# Substitutions in an antibody Fv against a carrier domain-containing protein

The target is a carrier domain-containing protein from unclassified Deltaproteobacteria.

Target sequence: MPMQQVIQILGDYIKEQYNANLNKQENIFESGIIDSLGFVNLIGFISETFGIEFEPDDLIEDNFYSLERMAQFIGQKKE

Starting Fv, with each chain numbered sequentially: VH: EVQLVESGGGLVQPGGSLRLSCAASGFTSDYFATHWVRQAPGKGLEWVASIRTLPRRTYYADSVKGRFTISADTSKNTAYLQMNSLRAEDTAVYYCAREFEDLDVPGVLAYWGQGTLVTVSS VL: DIQMTQSPSSLSASVGDRVTITCRASQSIGSYLAWYQQKPGKAPKLLIYSADELESGVPSRFSGSRSGTDFTLTISSLQPEDFATYYCQQYRYIPYTFGEGTKVEIK

Co-folded model of the target and the binder:
Amino acid sequence: MPMQQVIQILGDYIKEQYNANLNKQENIFESGIIDSLGFVNLIGFISETFGIEFEPDDLIEDNFYSLERMAQFIGQKKE
Amino acid sequence: EVQLVESGGGLVQPGGSLRLSCAASGFTSDYFATHWVRQAPGKGLEWVASIRTLPRRTYYADSVKGRFTISADTSKNTAYLQMNSLRAEDTAVYYCAREFEDLDVPGVLAYWGQGTLVTVSS
Amino acid sequence: DIQMTQSPSSLSASVGDRVTITCRASQSIGSYLAWYQQKPGKAPKLLIYSADELESGVPSRFSGSRSGTDFTLTISSLQPEDFATYYCQQYRYIPYTFGEGTKVEIK
């Protein structure tokens, strides 16, 4: 799946859950859109949608801080 | 050069239906995000609906939800607005607009058609 | 829904004047604000997005700025072709909403 399509899927999740647009490079944790519970739900969405089982060490802000970074990380996990 | 052309506007009675088309040319991607924005005579701009074609997602303003349906045919690079149960307050010029092709800044209306007039009157 | 309060509703200015138009969002929208120019009988044209990013082909006399929920469009030296109505649009939250417009008349 192209990285642009992954970014669009993630952005549409945010739009559907929070009625909000998020630019692909915006830091989601600084945006005010999502809280701790929202992050857990996002991880669940990613895991289910892309078939990824995350390790505990994967679940750090550096891997999920933007739509672009998430898409890149998803691509890495599926290799 | 990129171009958006609306068609399908006209005069219709209250309760009637119209289907608007937004044909696009000059874009490099088959996947797009298209919006409909309307402007009542002498009034400001009102966002109506949007569609992203991949993944396919649609969004509507509350004023049209349940009455209007936005759709797209990527093979024709065309979006549509099916308008049912039309009311006098739906009278407006309807513009289609597209986001930037790379979709880096979703929601920004970078390209606009010239509009098609819809008049709902007895 | 986010209300965008745009002011003034109209203004008249001379060629060469500095013109300032403001929009206030009813809640935080970050920098997710665009400015459009609409001339009579024409479609809107994107001028600025992301509060301060100038669209390609737009003259450098146009600029945008943000302070919290207050957004400003500035025309540093008004030209005769700048006669138009200007709209702000927030695109942070659905439904997307526009300000009511500012009509700029050239004296």
């Amino acid at each position: 799946m192209p990285m642009q399509q992954v970014i669009q899927i993630l952005g549409d999740y945010i739009k559907e859950q929070y009625n909000a647009n998020l630019n692909k490079q915006e830091n989601i944790f600084e945006s005010g859109i999502i809280d701790s519970l929202g992050f857990v739900n996002l991880i669940g969405f990613i895991s289910e949608t892309f078939g990824i089982e995350f390790e505990p060490d994967d679940l750090i802000e550096d891997n999920f801080y933007s739509l672009e970074r998430m898409a890149q990380f998803i691509g890495q996990k599926k290799e | 050069e990129v171009q958006l052309v609306e068609s399908g506007g006209g005069l219709v009675q209250p309760g009637g239906s119209l289907r608007l088309s937004c044909a696009a040319s000059g874009f490099t991607s088959d996947y797009f995000a298209t919006h409909w924005v309307r402007q009542a005579p002498g009034k400001g701009l009102e966002w109506v609906a949007s569609i992203r074609t991949l993944p396919r997602r649609t969004y509507y303003a509350d004023s049209v939800k349940g009455r209007f349906t936005i759709s797209a045919d990527t093979s024709k690079n065309t979006a549509y607005l099916q308008m049912n149960s039309l009311r006098a307050e739906d009278t407006a010029v309807y513009y289609c607009a597209r986001e930037f092709e790379d979709l880096d800044v979703p929601g920004v209306l970078a390209y606009w058609g010239q509009g098609t007039l819809v008049t709902v009157s007895s | 829904d986010i209300q965008m309060t745009q002011s003034p509703s109209s203004l008249s200015a001379s060629v060469g004047d500095r013109v300032t138009i403001t929009c206030r969002a009813s809640q935080s929208i970050g920098s997710y604000l665009a400015w459009y120019q609409q001339k009579p009988g024409k479609a809107p044209k994107l001028l600025i997005y992301s509060a301060d990013e100038l669209e390609s082909g737009v003259p450098s006399r146009f600029s945008g700025s943000r302070s919290g929920t207050d957004f400003t469009l500035t025309i540093s030296s008004l030209q005769p072709e700048d006669f138009a109505t200007y709209y702000c649009q927030q695109y942070r939250y659905i439904p997307y909403t526009f300000g009511e417009g500012t009509k700029v008349e050239i004296k």

All structures and binding effects described here are predicted by computation, and none is measured.

## 1. VL G30S + Y91N

Predicted affinity increases with VL G30S + Y91N, and this candidate becomes the baseline. VL Ser30 brushes target Glu26, where glycine made no stable contact. VL Asn91 keeps the backbone hydrogen bond to target Asn21, although VL Tyr96 stops packing against that residue. These small changes do not explain the gain.

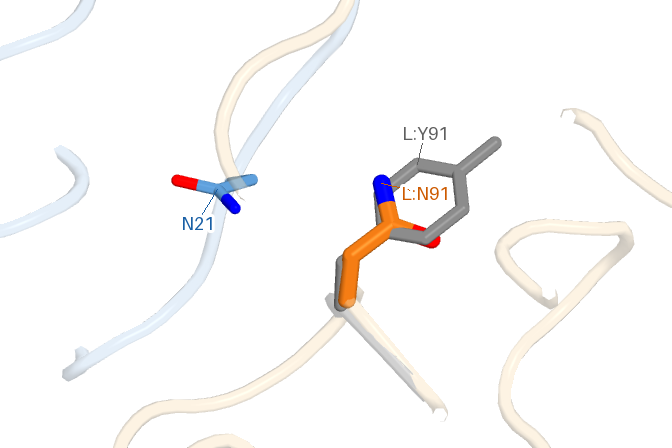
VL Y91N beside target Asn21, with the old side chain in gray, the new one in orange and the target in blue. Here and below, any dashes link polar atoms that lie close in one sampled model; the text goes by what most predictions agree on, which may be fewer bonds.

## 2. VH P55N + VL Y32H

VH P55N + VL Y32H leaves predicted affinity about the same, so the baseline stands. VH Asn55 trades proline's packing against target Ile9 for a hydrogen bond to Asp12. VL His32 still hydrogen-bonds to target Glu26 but loses tyrosine's packing and its bond to the Asn23 backbone. Gains and losses may offset each other.

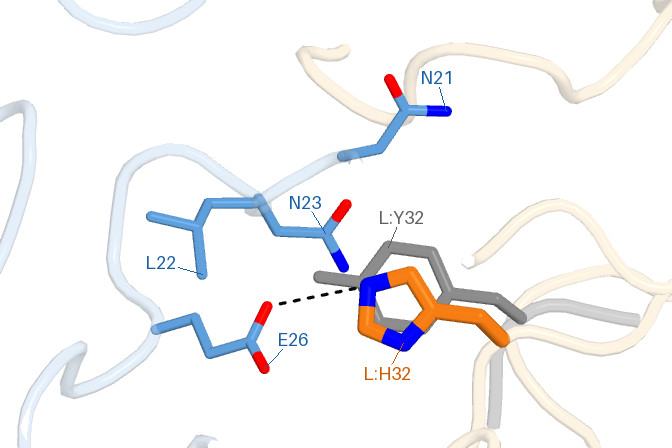
VL Y32H with target Asn21, Leu22, Asn23 and Glu26.

## 3. VH G107S + VL Y32F

The calculation disfavors VH G107S + VL Y32F, and the pair is dropped. VL Phe32 still lies against the target loop but, lacking a hydroxyl, loses the hydrogen bonds to Glu26 and the Asn23 backbone. VH Ser107 bonds to target Lys15 and Asn21, while neighboring VH Pro106 loses its backbone bond to Asn21. Either substitution could be responsible.

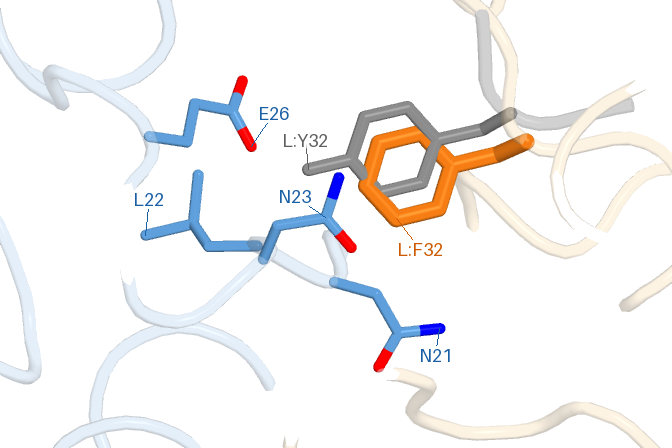
VL Y32F with target Asn21, Leu22, Asn23 and Glu26.

## 4. VH A33E

VH A33E is computed to be favorable and joins the baseline. Alanine at this CDR-H1 position has no stable target contact, whereas the longer, negatively charged glutamate forms a salt bridge with target Lys15. That lysine lies near the positive VH Arg52, so an added acid plausibly eases the local repulsion. VH Tyr31 also gains packing against target Gln8.

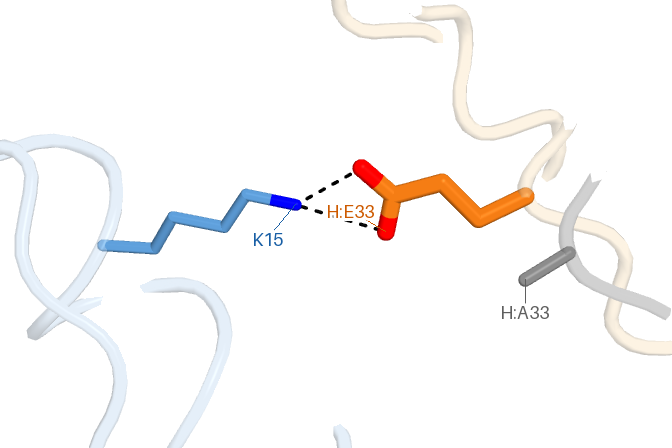
VH A33E with target Lys15.

## 5. VH T53A + L103D

VH T53A + L103D is computed to be roughly neutral and is not retained. VH position 53 makes no stable target contact with either side chain. VH Asp103 only grazes target Gln4 and Gln8, giving up leucine's packing against Gln8, which VH Arg52 now contacts. The leucine contact therefore appears replaceable.

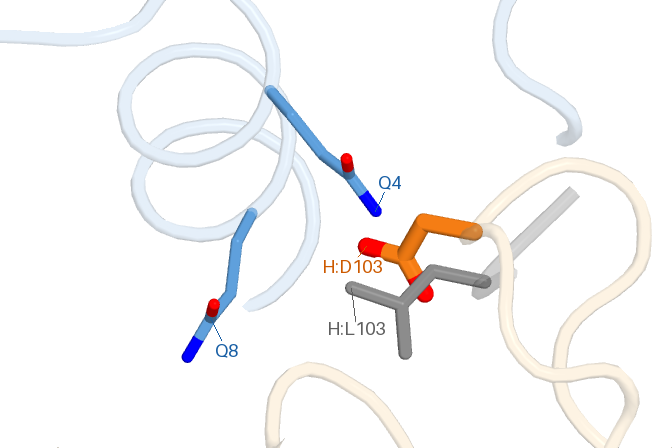
VH L103D with target Gln4 and Gln8.

## 6. VH Y31K + VL N91S + VL I94D

Predicted affinity is lower for VH Y31K + VL N91S + VL I94D, leaving the baseline unchanged. VH Lys31 loses tyrosine's contact with target Gln8, while VL Ser91 preserves the backbone bond to target Asn21. VL Asp94 replaces isoleucine's packing against target Lys15 with a salt bridge, but the bridge from VH Glu33 disappears, suggesting that the acids compete. Hydrogen bonds from VH Tyr59 and Pro106 are also lost.

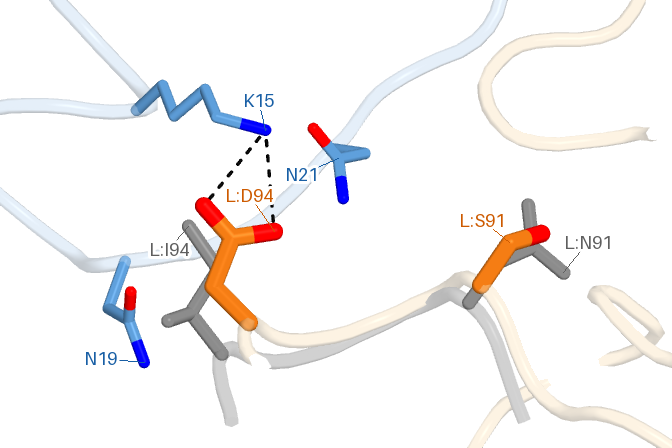
VL I94D and N91S with target Lys15, Asn19 and Asn21.

## 7. VH L103N + VL S50A + VL Y96N

Predicted affinity hardly changes with VH L103N + VL S50A + VL Y96N, and none is kept. VH Asn103 maintains packing against target Gln8 and adds a hydrogen bond to the Gln4 backbone. VL Ala50 gives up a marginal contact with target Asn23, and the shorter VL Asn96 loses tyrosine's hydrogen bond to target Asn21. New VH contacts, including Leu54 against target Gln5, may compensate.

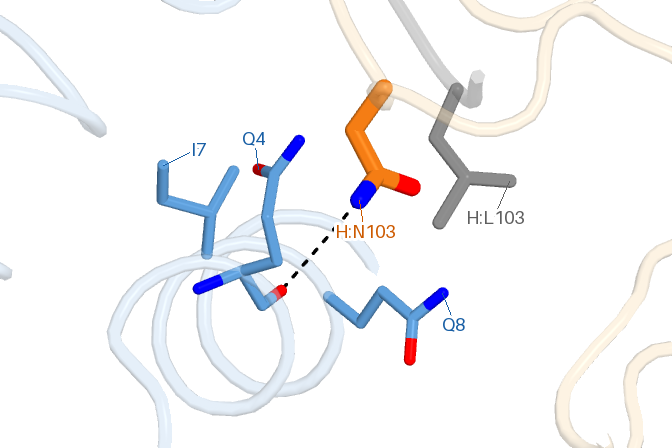
VH L103N with target Gln4, Ile7 and Gln8.

## 8. VH E33I + Y59F

VH E33I + Y59F is strongly disfavored by the calculation and is discarded. Nonpolar VH Ile33 cannot form the salt bridge with target Lys15. VH Phe59 still rests against that lysine but lacks the hydroxyl that bonded to target Glu16. Removing polar partners from these adjacent helix residues probably accounts for the drop, though the share of each is unknown.

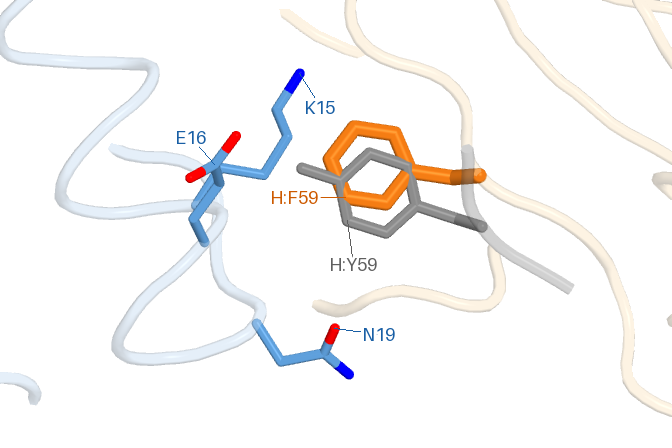
VH Y59F with target Lys15, Glu16 and Asn19.

## 9. VL E53T

VL E53T has no appreciable effect on predicted affinity, and the baseline is kept. Neither glutamate nor threonine at this CDR-L2 position engages the target, which is consistent with its charge mattering little.

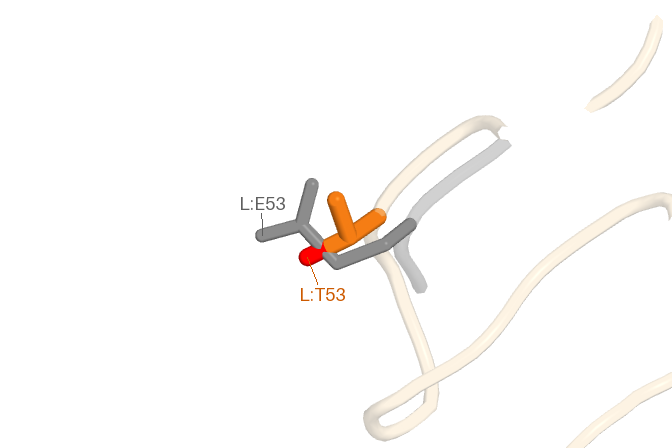
VL E53T, with no target residue near enough to draw.

## 10. VH S29I

By the model, VH S29I is about as likely to bind as the baseline, which stays in place. This CDR-H1 position has no stable target contact before or after. Packing shifts elsewhere around target Gln8 and Glu16, but the added hydrophobic bulk finds no partner on the target.

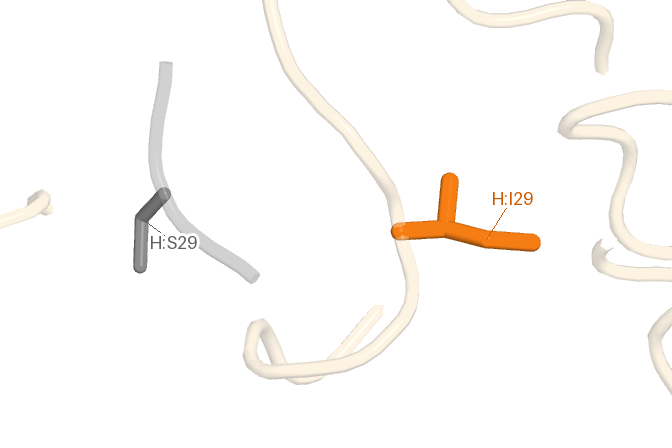
VH S29I, with the old binder overlaid on the new pose and no target residue near enough to draw.

## 11. VH D104Y + VL Y93S + VL I94L

VH D104Y + VL Y93S + VL I94L is favored by the calculation and becomes the baseline. In CDR-H3, VH Asp104 formed a salt bridge with target Lys24. Tyrosine instead lies against target Ile7, Gln8 and Leu67, a largely nonpolar helical patch suited to an aromatic ring.

In CDR-L3, VL Ser93 exchanges packing against target Ala20 for contact with Asn19 and a hydrogen bond to its backbone. VL Leu94, like isoleucine, rests against target Lys15 and bonds to Asn19 through its own backbone. The new aromatic packing is a plausible source of the gain, but this candidate does not separate the substitutions.

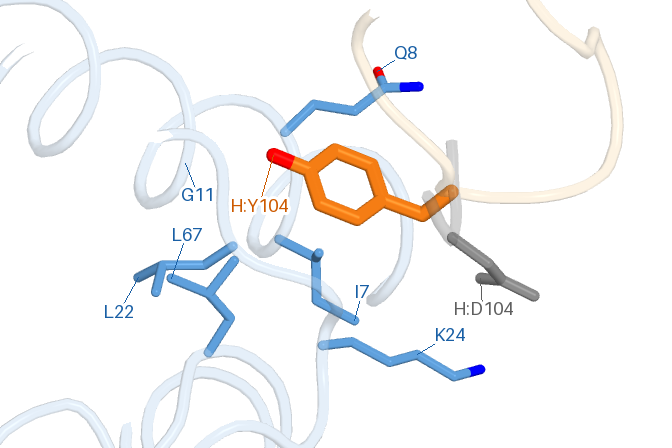
VH D104Y with target Ile7, Gln8, Gly11, Leu22, Lys24 and Leu67.

## 12. VL R92K

Predicted affinity decreases with VL R92K, so arginine stays. VL Lys92 preserves the hydrogen bonds to the target Asn21 backbone but loses the salt bridge with Glu26. Positive charge alone seems insufficient here, and the longer reach and broad guanidinium group of arginine probably let it engage both partners.

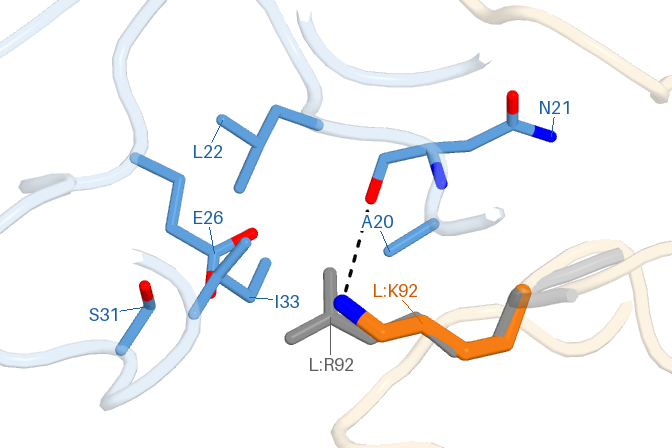
VL R92K with target Ala20, Asn21, Leu22, Glu26, Ser31 and Ile33.

## 13. VH Y104R

VH Y104R is computed to be unfavorable and is not adopted. VH Arg104 leaves the target patch of Ile7, Gln8 and Leu67 and lies against Lys24, forming a backbone-to-backbone hydrogen bond. New contacts between VH Tyr31 and target Gln5 do not make up the difference. This single substitution supports the inference that tyrosine's packing contributes to predicted affinity.

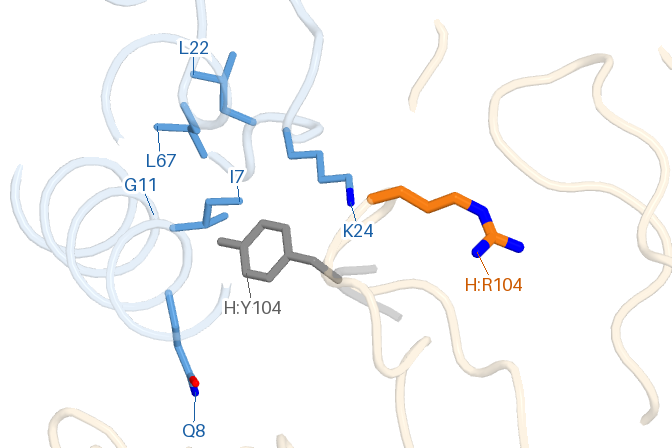
VH Y104R with target Ile7, Gln8, Gly11, Leu22, Lys24 and Leu67.

## 14. VH R57K + VH G107D + VL S93N

The candidate carrying VH R57K + VH G107D + VL S93N is less likely to bind, by the model, and is set aside. VH Lys57 loses arginine's salt bridge with target Asp12 and most of its contact with Glu16. VH Asp107 gains a salt bridge with target Lys15 and a hydrogen bond to Asn21, but the VH Pro106 bond to Asn21 disappears. VL Asn93 keeps the bond to the target Asn19 backbone without serine's packing. The losses apparently outweigh the new polar contacts.

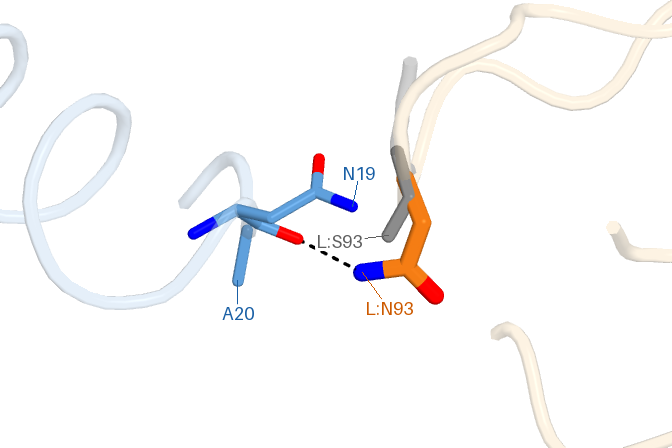
VL S93N with target Asn19 and Ala20.

## 15. VH Y59N + G107S

With VH Y59N + G107S, predicted affinity is lower and the baseline holds. The small VH Asn59 loses tyrosine's packing against target Lys15 and Glu16, along with the hydrogen bond to Glu16. VH Ser107 again bonds to target Asn21 while the VH Pro106 bond is lost, suggesting that serine merely exchanges one interaction for another.

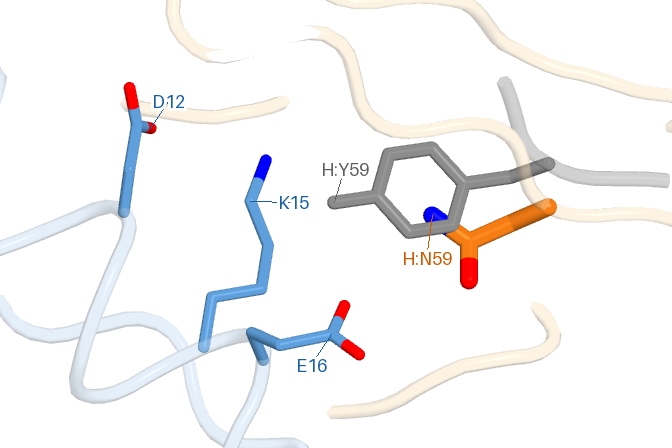
VH Y59N with target Asp12, Lys15 and Glu16.

## 16. VH G107Y

VH G107Y is disfavored by the calculation, and glycine is retained. Where glycine only skims target Asn21, VH Tyr107 contacts Asn21 and Leu22 and hydrogen-bonds to the Leu22 backbone. However, VH Tyr104 loses contact with target Ile7, as does VH Pro55 with target Asp12. The added side chain may shift the fit enough to loosen packing elsewhere.

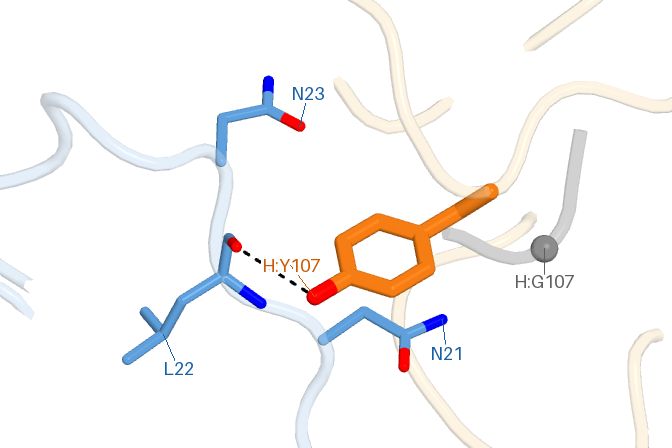
VH G107Y with target Asn21, Leu22 and Asn23.

## 17. VH Y59L + Y104E

Predicted affinity decreases sharply with VH Y59L + Y104E, and neither is kept. VH Leu59 retains none of tyrosine's contacts with target Lys15 and Glu16. VH Glu104 leaves the nonpolar patch for a salt bridge and backbone bond with target Lys24. The hydrogen bond from VL Tyr96 to target Lys15 is also lost. Removing both aromatic side chains at once likely explains the size of the drop.

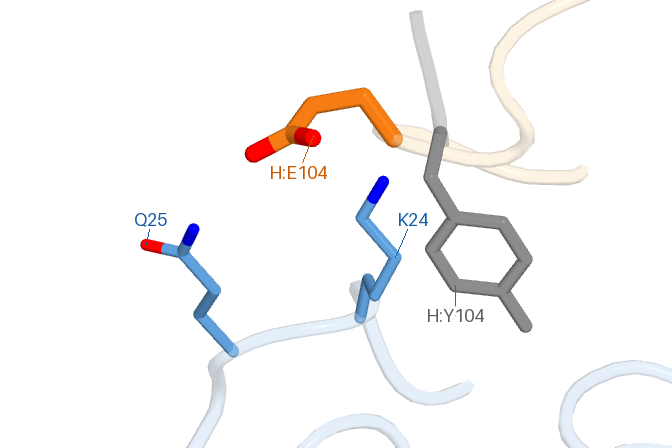
VH Y104E with target Lys24 and Gln25, the old binder overlaid on the new pose.

## 18. VH R52W + VL S93A + VL Y96N

VH R52W + VL S93A + VL Y96N is computed to be highly unfavorable, so the baseline remains. VH Trp52 spreads across target Gln8, Asp12 and Lys15 but cannot replace arginine's salt bridge with Asp12. VL Ala93 loses the hydrogen bond to the target Asn19 backbone, and VL Asn96 loses those to target Lys15 and Asn21. VL Y96N also appears in the neutral candidate 7, but on a baseline without its Lys15 bond, so any of these substitutions may contribute.

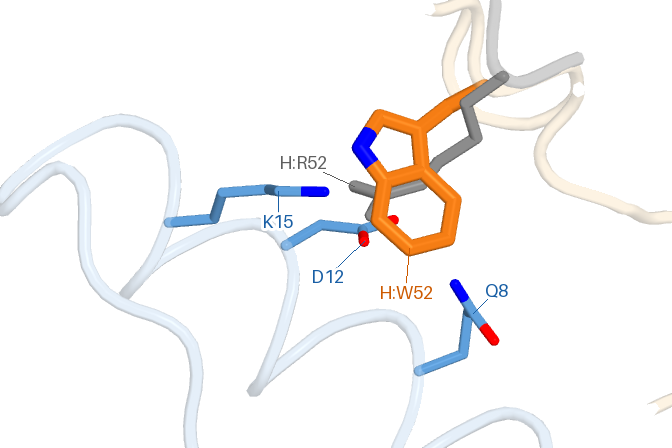
VH R52W with target Gln8, Asp12 and Lys15.

## Final design and target preferences

The best design is candidate 11, which carries VH A33E + D104Y and VL G30S + Y91N + Y93S + I94L relative to the start. Its predicted affinity is much higher than that of the starting Fv, and its interface is modeled with confidence.

Final sequence: VH: EVQLVESGGGLVQPGGSLRLSCAASGFTSDYFETHWVRQAPGKGLEWVASIRTLPRRTYYADSVKGRFTISADTSKNTAYLQMNSLRAEDTAVYYCAREFEDLYVPGVLAYWGQGTLVTVSS VL: DIQMTQSPSSLSASVGDRVTITCRASQSISSYLAWYQQKPGKAPKLLIYSADELESGVPSRFSGSRSGTDFTLTISSLQPEDFATYYCQQNRSLPYTFGEGTKVEIK

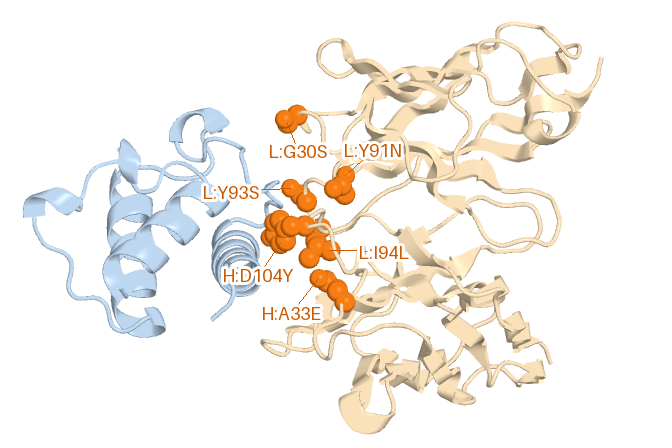
The whole final complex, with the target in pale blue, the binder in pale orange and side chains that differ from the start as orange spheres.

Along the target's charged helix, the predictions favor complementary partners: glutamate at VH 33 for Lys15, arginines at VH 52 and 57 for Asp12, and tyrosine at VH 59 to lie against Lys15 and hydrogen-bond to Glu16. VL Leu94 and Tyr96 further surround the lysine. Among these positions, only VH 33 is tested alone. The target patch of Ile7, Gln8 and Leu67 is better served in the model by tyrosine at VH 104 than by the charged residues tried.

On the target loop from Asn19 to Glu26, the predictions favor arginine at VL 92 and a hydrogen-bonding ring at VL 32, both reaching Glu26. A small polar side chain at VL 93 suits target Asn19, and the backbones of VL 91, VL 92 and VH Pro106 hold target Asn21. Glycine appears preferable at VH 107, since every candidate that replaces it is disfavored.

The calculations argue against removing interface hydroxyls, treating lysine as equivalent to arginine, and placing a second acid beside target Lys15, though much of that evidence comes from combined substitutions. Changes away from the target, at VH 29 and VL 53, bring no predicted benefit.